# Side-chain replacements in a helical minibinder against Mediator subunit 21

The starting design was a 94-residue minibinder that laid two helices against Mediator of RNA polymerase II transcription subunit 21 from Hypocreomycetidae.

Target sequence: MSFEGLQERLTALQETTSQLQELIDRLHNLTFQPGSVPLGGPDDDNVGTELSAEISQILREEEDELELLQEEVEDIRSGRPGSETEHTKTRLKDGLERLQQELKSLQGFAQLAAQL

Starting binder: SKEEEKKALEEHIETLKNHISRFESLRSYIKEQIKLLKEQVEEIEKEGDKDKKEEVEKKKKMIKKRKKMLEQADDALEDLEERLEDAEEELAAL

Computed backbone of the complex, before any changes:
Amino acid sequence: MSFEGLQERLTALQETTSQLQELIDRLHNLTFQPGSVPLGGPDDDNVGTELSAEISQILREEEDELELLQEEVEDIRSGRPGSETEHTKTRLKDGLERLQQELKSLQGFAQLAAQL
Amino acid sequence: SKEEEKKALEEHIETLKNHISRFESLRSYIKEQIKLLKEQVEEIEKEGDKDKKEEVEKKKKMIKKRKKMLEQADDALEDLEERLEDAEEELAAL
């Protein structure tokens, strides 16, 4: 796969991760409302539990795609130091590493919020 | 290009700051819960009510769990703050 194709897939993952942050913010607001006590209705319990499950599923799917992208980038032959090919490969690896860090942080937050 | 690298790095820095803010809110909320639980235990123990012994033990267990969660939030914050510092140094080098 070309560098342009790999960059497009990384961009799509970044966009999905940005949308996931909105779900994370909703989970945060449901969890940290002081003085709010769940009434025990089906909608109250289902919303928080369903949201946490949705976040976990999306994270798993993104981690699977990220792993595939990392493998494909590593399969690309390295260019000479300072070459345009090597700069492009390094930029793509940096983007993938940053996204991996973002997903780890979202996972950690979601797990802690779910325990409360 | 350097402009593309700078923009991507600036966006990453903003993301790190958002994660830090979320974990700081979580950390503060957990601290408030621990404080409330400790006050409830102290009030019950001052009254000496033997019928509430099981309630006291349950609240102490909740405190222990929250202290572990606080450690996890602190660890995440330390990692995120280190990554933020590295990213800001990288941006300054551009």

Binder helix 1 ran from H12, beside target R98, to I30, beside target L116. In between, binder F23 and L26 met a largely nonpolar surface around target F109. Helix 2 added M69 and Q72 against target L112, with polar links from R83 to target Q101 and from E90 to target R98.

All structures and binding effects here came from computation, not measurement. Each mutant carried replacements in the binder and was compared with the parent, the best design up to that point.

## 1. Positions 12 and 23

The first mutant combined H to K at position 12 with F to Y at position 23. H12 had rested on target R98, and F23 on target G108 and F109. The pair reduced predicted affinity.

K12 found no lasting partner, Y23 hydrogen-bonded to the backbone of target S105 and F109, and binder E90 lost its salt bridge to target R98. Charge repulsion from that arginine or the cost of burying a hydroxyl could have been responsible.

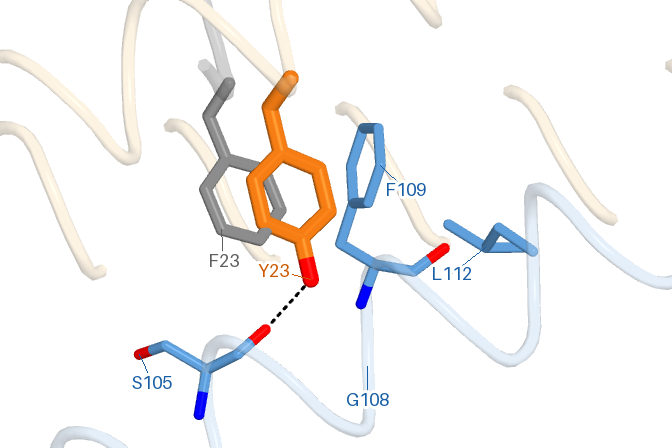
F to Y at position 23 near target S105, G108, F109 and L112, with the old side chain gray, the new one orange and target residues blue. These views use one predicted model apiece and draw its polar contacts as dashes; some don't hold up in repeat predictions, and the text doesn't count them.

## 2. Position 73

A to H at position 73 replaced a small residue that only grazed target L112. The computed verdict was a large loss.

Histidine made little contact itself, while binder M69 and Q72 lost their hold on L112 and F23 gained one. The bulky ring probably disturbed the packing around this leucine.

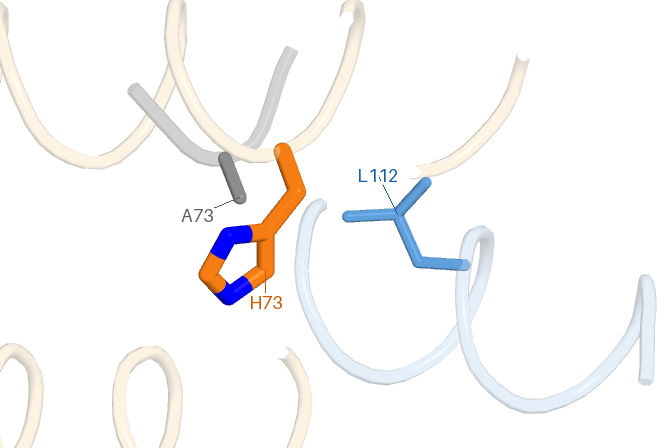
A to H at position 73, with target L112.

## 3. Positions 83 and 92

R to Q at position 83 came with A to E at position 92. R83 had lain against target Q101 and hydrogen-bonded to it, whereas A92 had no regular partner. The mutant was predicted to bind about as well as the parent.

Q83 kept the packing without the hydrogen bond, and E92 stayed out of the interface. That bond apparently contributed little.

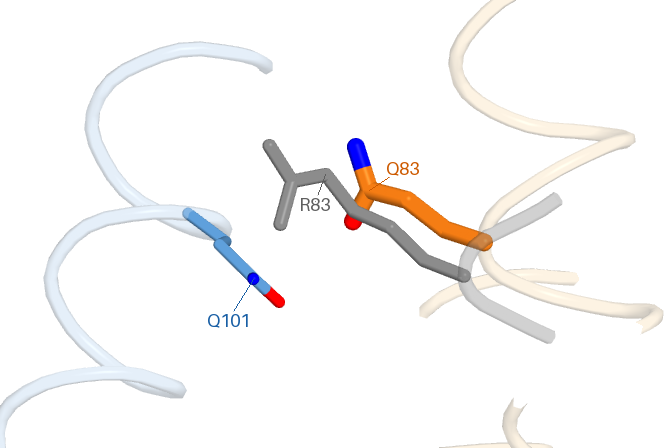
R to Q at position 83, with target Q101.

## 4. Positions 9 and 80

This mutant carried L to D at position 9 and L to Q at position 80, where the leucines had brushed target R98 and S105, respectively. Relative to the parent, the modelled interaction was neither stronger nor weaker.

D9 formed a salt bridge with R98, and Q80 remained marginal. An exposed ion pair may barely repay the cost of displacing water.

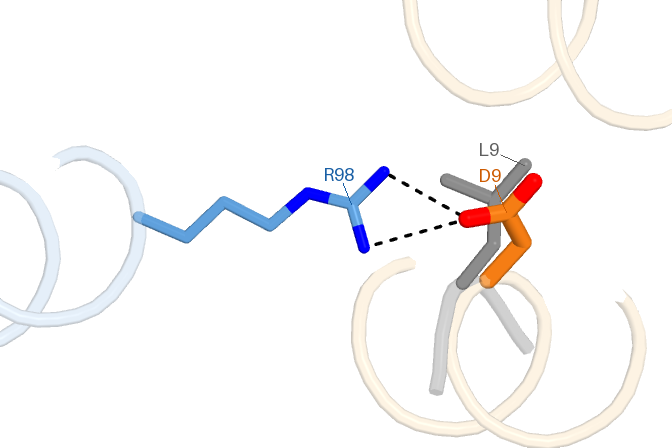
L to D at position 9, with target R98.

## 5. Position 66

R to S at position 66 shortened a side chain that just reached target L116. The substitution reduced predicted affinity.

Serine made no persistent contact, and binder I30 also lost L116. The long arginine may have helped enclose this end of the interface.

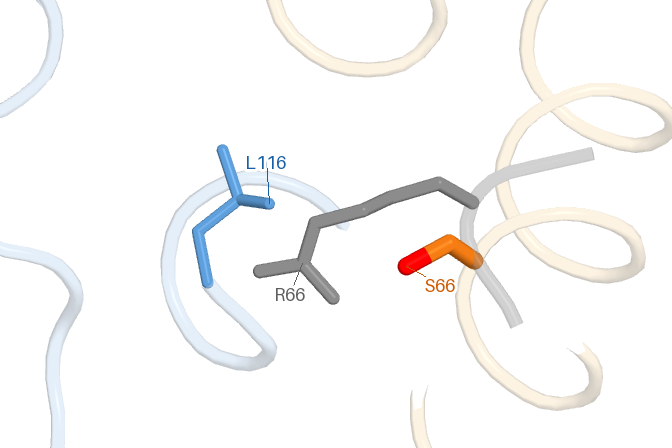
R to S at position 66, with target L116.

## 6. Positions 69 and 80

M to V at position 69 was paired with L to I at position 80. M69 had sat against target L112, Q115 and L116, while L80 skimmed target S105. The computed verdict was neutral.

Valine kept the same partners and I80 stayed peripheral, suggesting that a smaller hydrophobe sufficed at 69. New contacts elsewhere, including hydrogen bonds from binder E5 to target H87 and binder H12 to target Q101, brought no net benefit.

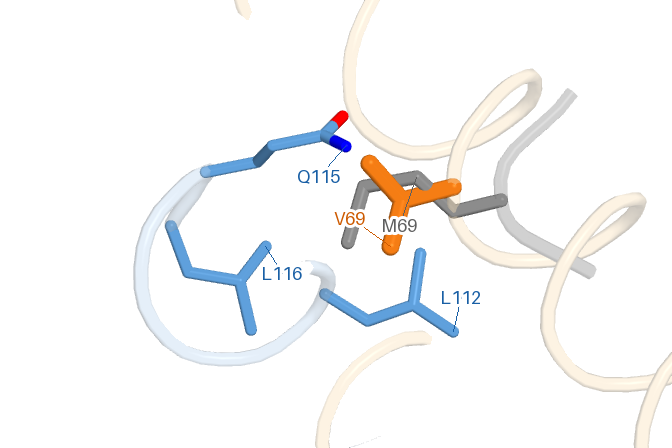
M to V at position 69, with target L112, Q115 and L116.

## 7. Positions 33 and 90

Here Q to K at position 33 accompanied E to D at position 90. Q33 had lightly touched target L116, and E90 had formed a salt bridge with target R98. The mutant was expected to bind worse.

Binder K33 and Y29 now met target P38, while the shorter D90 no longer held R98. Either the lost bridge or the altered loop contacts could have mattered.

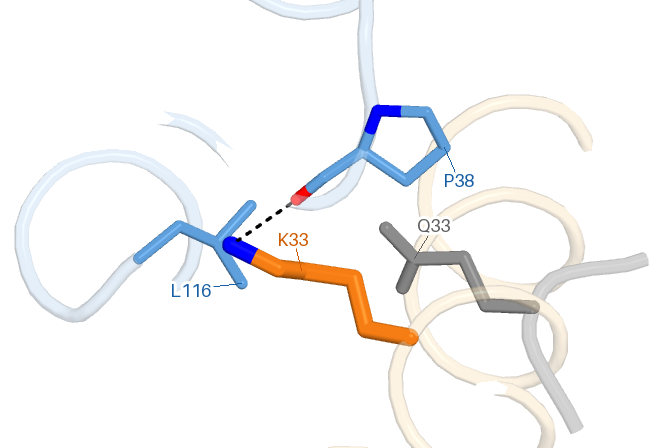
Q to K at position 33, with target P38 and L116.

## 8. Positions 15 and 26

The replacements were T to A at position 15 and L to I at position 26. T15 had leaned on target E102, and L26 on target F32, F109 and L112. Together they made the modelled interaction stronger, and this mutant became the parent.

I26 kept those partners and added target L116, binder F23 picked up target L112, and A15 largely withdrew from E102. A snugger hydrophobic fit is plausible, although neither replacement was tested alone.

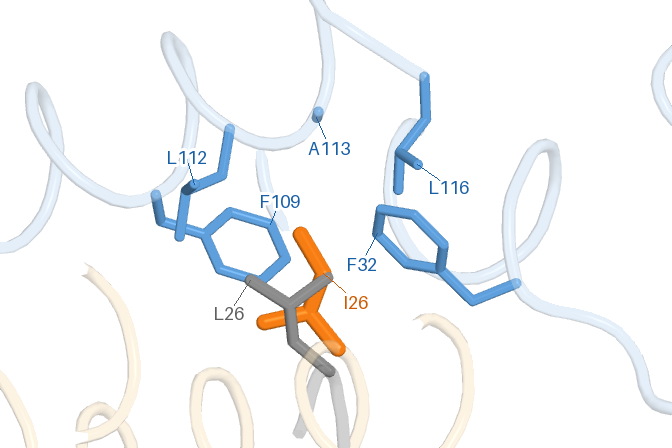
L to I at position 26, with target F32, F109, L112, A113 and L116.

## 9. Position 23

F to L at position 23 removed a ring that now covered target S105, G108, F109 and L112. The substitution sharply reduced predicted affinity.

Leucine only grazed F109 and L112, and binder Y29 lost a hydrogen bond to target S36. Glycine leaves a hollow on a helix surface, which a flat ring probably filled better than a shorter, branched chain could.

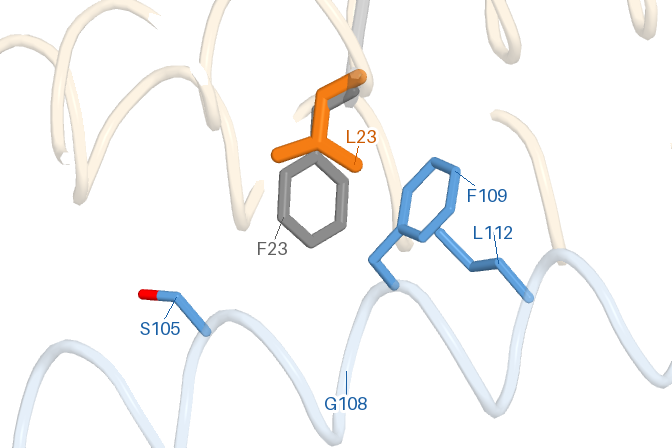
F to L at position 23, with target S105, G108, F109 and L112.

## 10. Position 26

I to Y at position 26 changed the residue nestled among target F32, F109, L112 and L116. The computed verdict was a heavy loss.

Tyrosine hydrogen-bonded to the L112 backbone but gave up F109. Binder F23 also lost target S105, and binder M69 lost target L112. A site that accepted leucine and isoleucine seemed too tight for this ring.

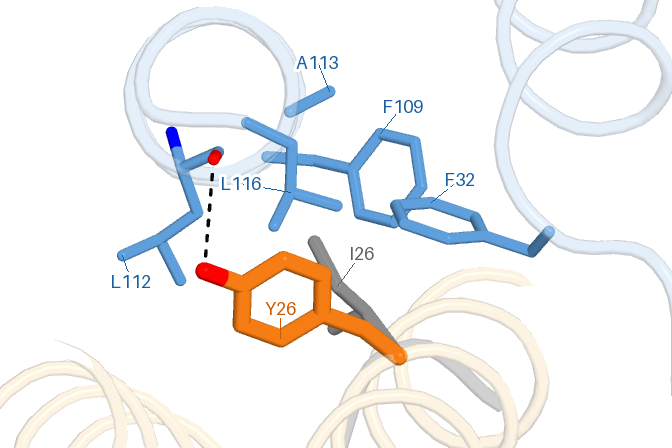
I to Y at position 26, with target F32, F109, L112, A113 and L116.

## 11. Position 29

Y to N at position 29 exchanged a ring that touched target F32 and L116 and hydrogen-bonded to target S36. The mutant was predicted to bind better and became the parent, retaining A15 and I26.

N29 stayed against F32 and hydrogen-bonded to target H28, which binder S25 released. Binder I26 traded F32 for H28, and binder Q33 met F32. Binder R66 gained a hydrogen bond to the target L116 backbone as K65 lost one to the target Q115 backbone. The smaller residue probably let this region settle more comfortably.

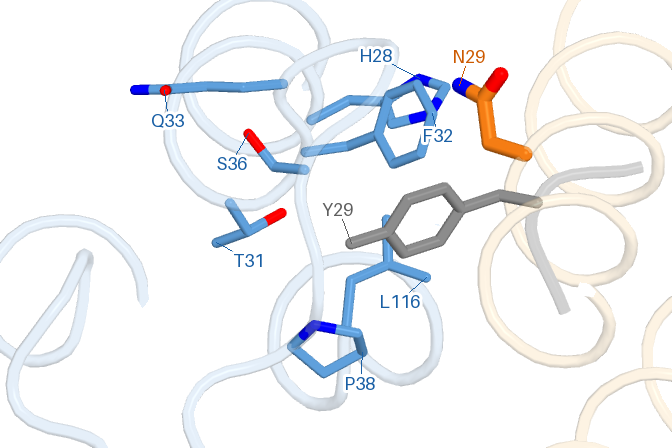
Y to N at position 29, with target H28, T31, F32, Q33, S36, P38 and L116.

## 12. Position 9

L to T at position 9 revisited the leucine on the fringe of target R98. The modelled interaction was essentially as strong as the parent's.

Threonine was equally peripheral, so there was apparently little packing to lose.

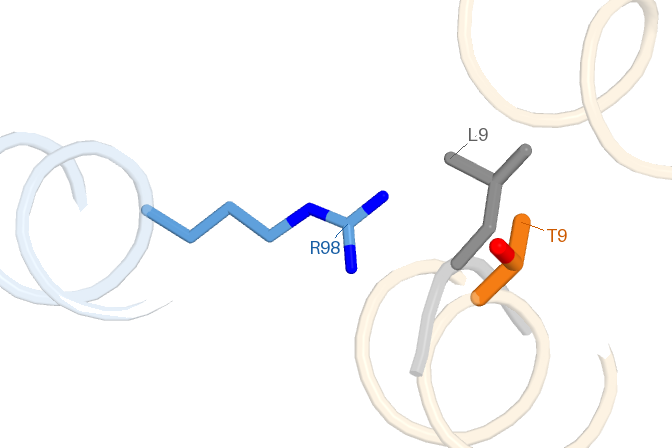
L to T at position 9, with target R98.

## 13. Position 9

L to D at position 9 was now tested alone, again replacing a glancing contact with target R98. The substitution was neutral for predicted affinity.

D9 formed a salt bridge with R98 while binder E90 lost its own, so the arginine seemed simply to exchange partners.

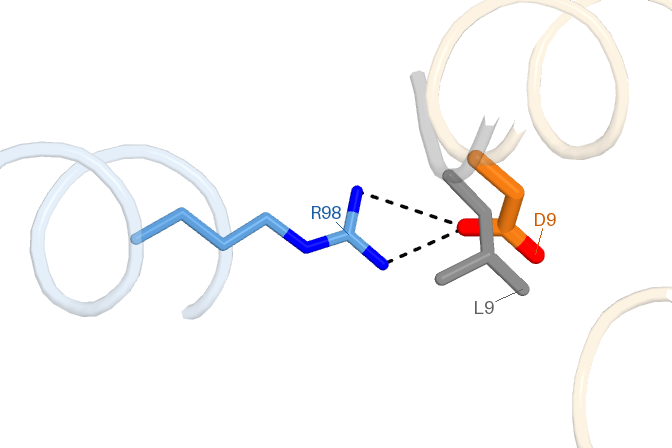
L to D at position 9, with target R98.

## 14. Position 22

R to W at position 22 replaced an arginine that lay against target F109 and formed a salt bridge with target D25. The computed verdict was a loss.

Tryptophan spread across target Q21, I24, D25, H28, L106 and F109 and hydrogen-bonded to D25. However, binder F23 lost target S105, I26 lost target H28, and E4 lost its bridge to target R91. Broader contact apparently could not offset the missing charge and disturbed neighbours.

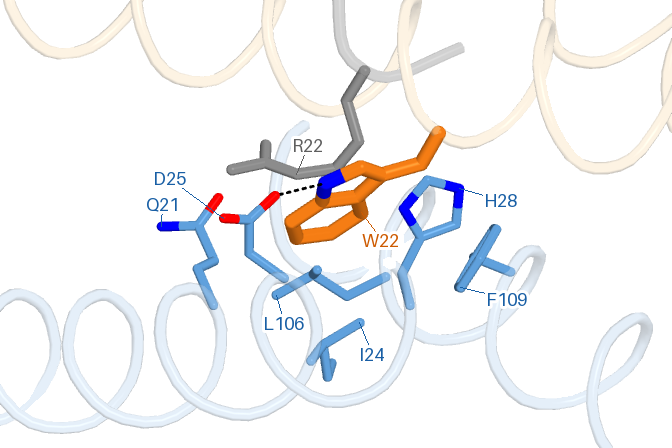
R to W at position 22, with target Q21, I24, D25, H28, L106 and F109.

## 15. Position 1

S to L at position 1 altered the binder's N-terminus, which scarcely reached target H87 and R91. The mutant was expected to bind much like the parent.

Leucine remained just as marginal, probably because this end offered it nowhere to bury itself.

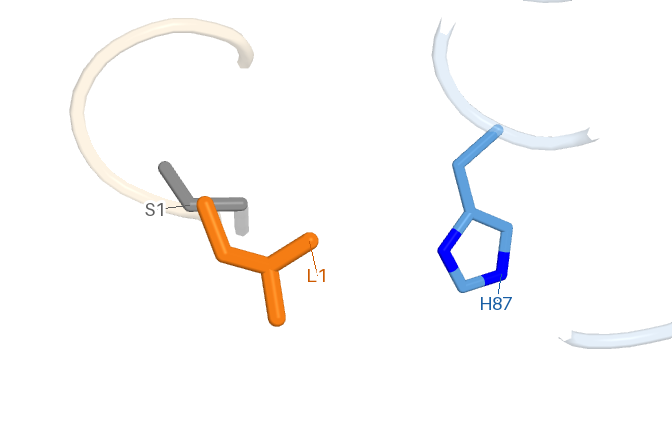
S to L at position 1, with target H87.

## 16. Positions 19 and 66

H to K at position 19 was combined with R to Y at position 66. H19 had rested on target E102 and L106, hydrogen-bonding to E102, and R66 had hydrogen-bonded to the backbone of target Q115 and L116. The predicted interaction was far weaker than the parent's.

The mutant could not be placed reliably on the target, so no new contacts could explain the result or separate the replacements.

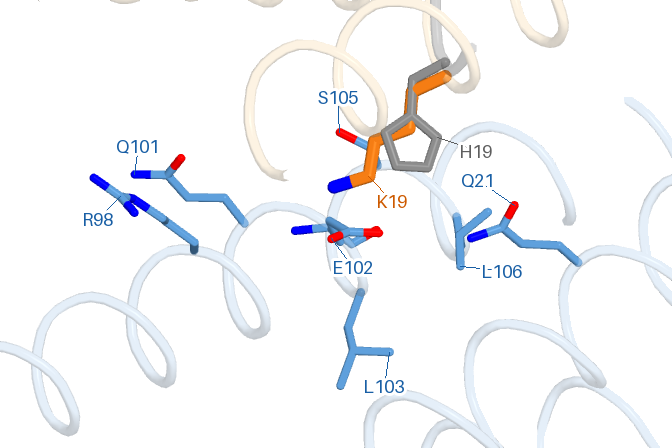
H to K at position 19, with the mutant laid onto the parent's pose beside target Q21, R98, Q101, E102, L103, S105 and L106.

## What the target wants from a binder

The best design was mutant 11, carrying A15, I26 and N29. It had a confidently modelled interface and was predicted to bind far better than the start.

Final binder: SKEEEKKALEEHIEALKNHISRFESIRSNIKEQIKLLKEQVEEIEKEGDKDKKEEVEKKKKMIKKRKKMLEQADDALEDLEERLEDAEEELAAL

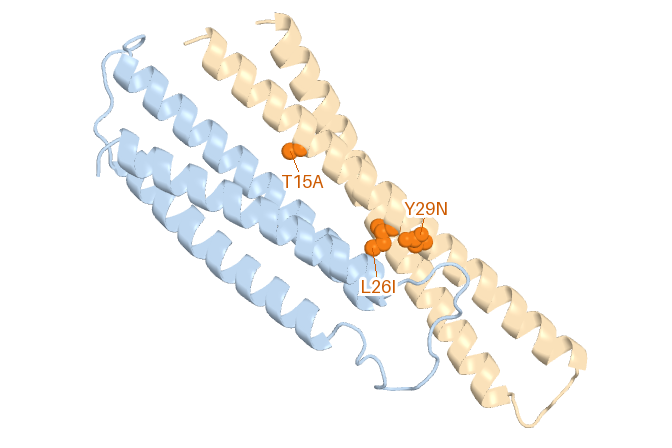
The final complex, with the target pale blue, the binder pale orange and side chains that differ from the start as orange spheres.

The predictions favored a closely fitted nonpolar centre around target F109, L112 and L116. On the binder, that meant phenylalanine at 23, a branched aliphatic residue at 26, a hydrophobe such as methionine or valine at 69, and a small residue at 73.

Around that centre, they favored asparagine at binder position 29 beside target H28, arginine at 22 opposite target D25, and arginine at 66 near the target's C-terminal backbone. Binder H19 also appeared worth keeping, although it was never replaced alone. Binder positions 1, 9, 80, 83 and 92 tolerated the replacements tried.

The changes to avoid were shrinking the side chains at binder positions 23 or 66 and introducing bulky rings at 22, 26 or 73. Extra contacts or hydrogen bonds did not improve predicted binding when they came at the expense of neighbouring packing.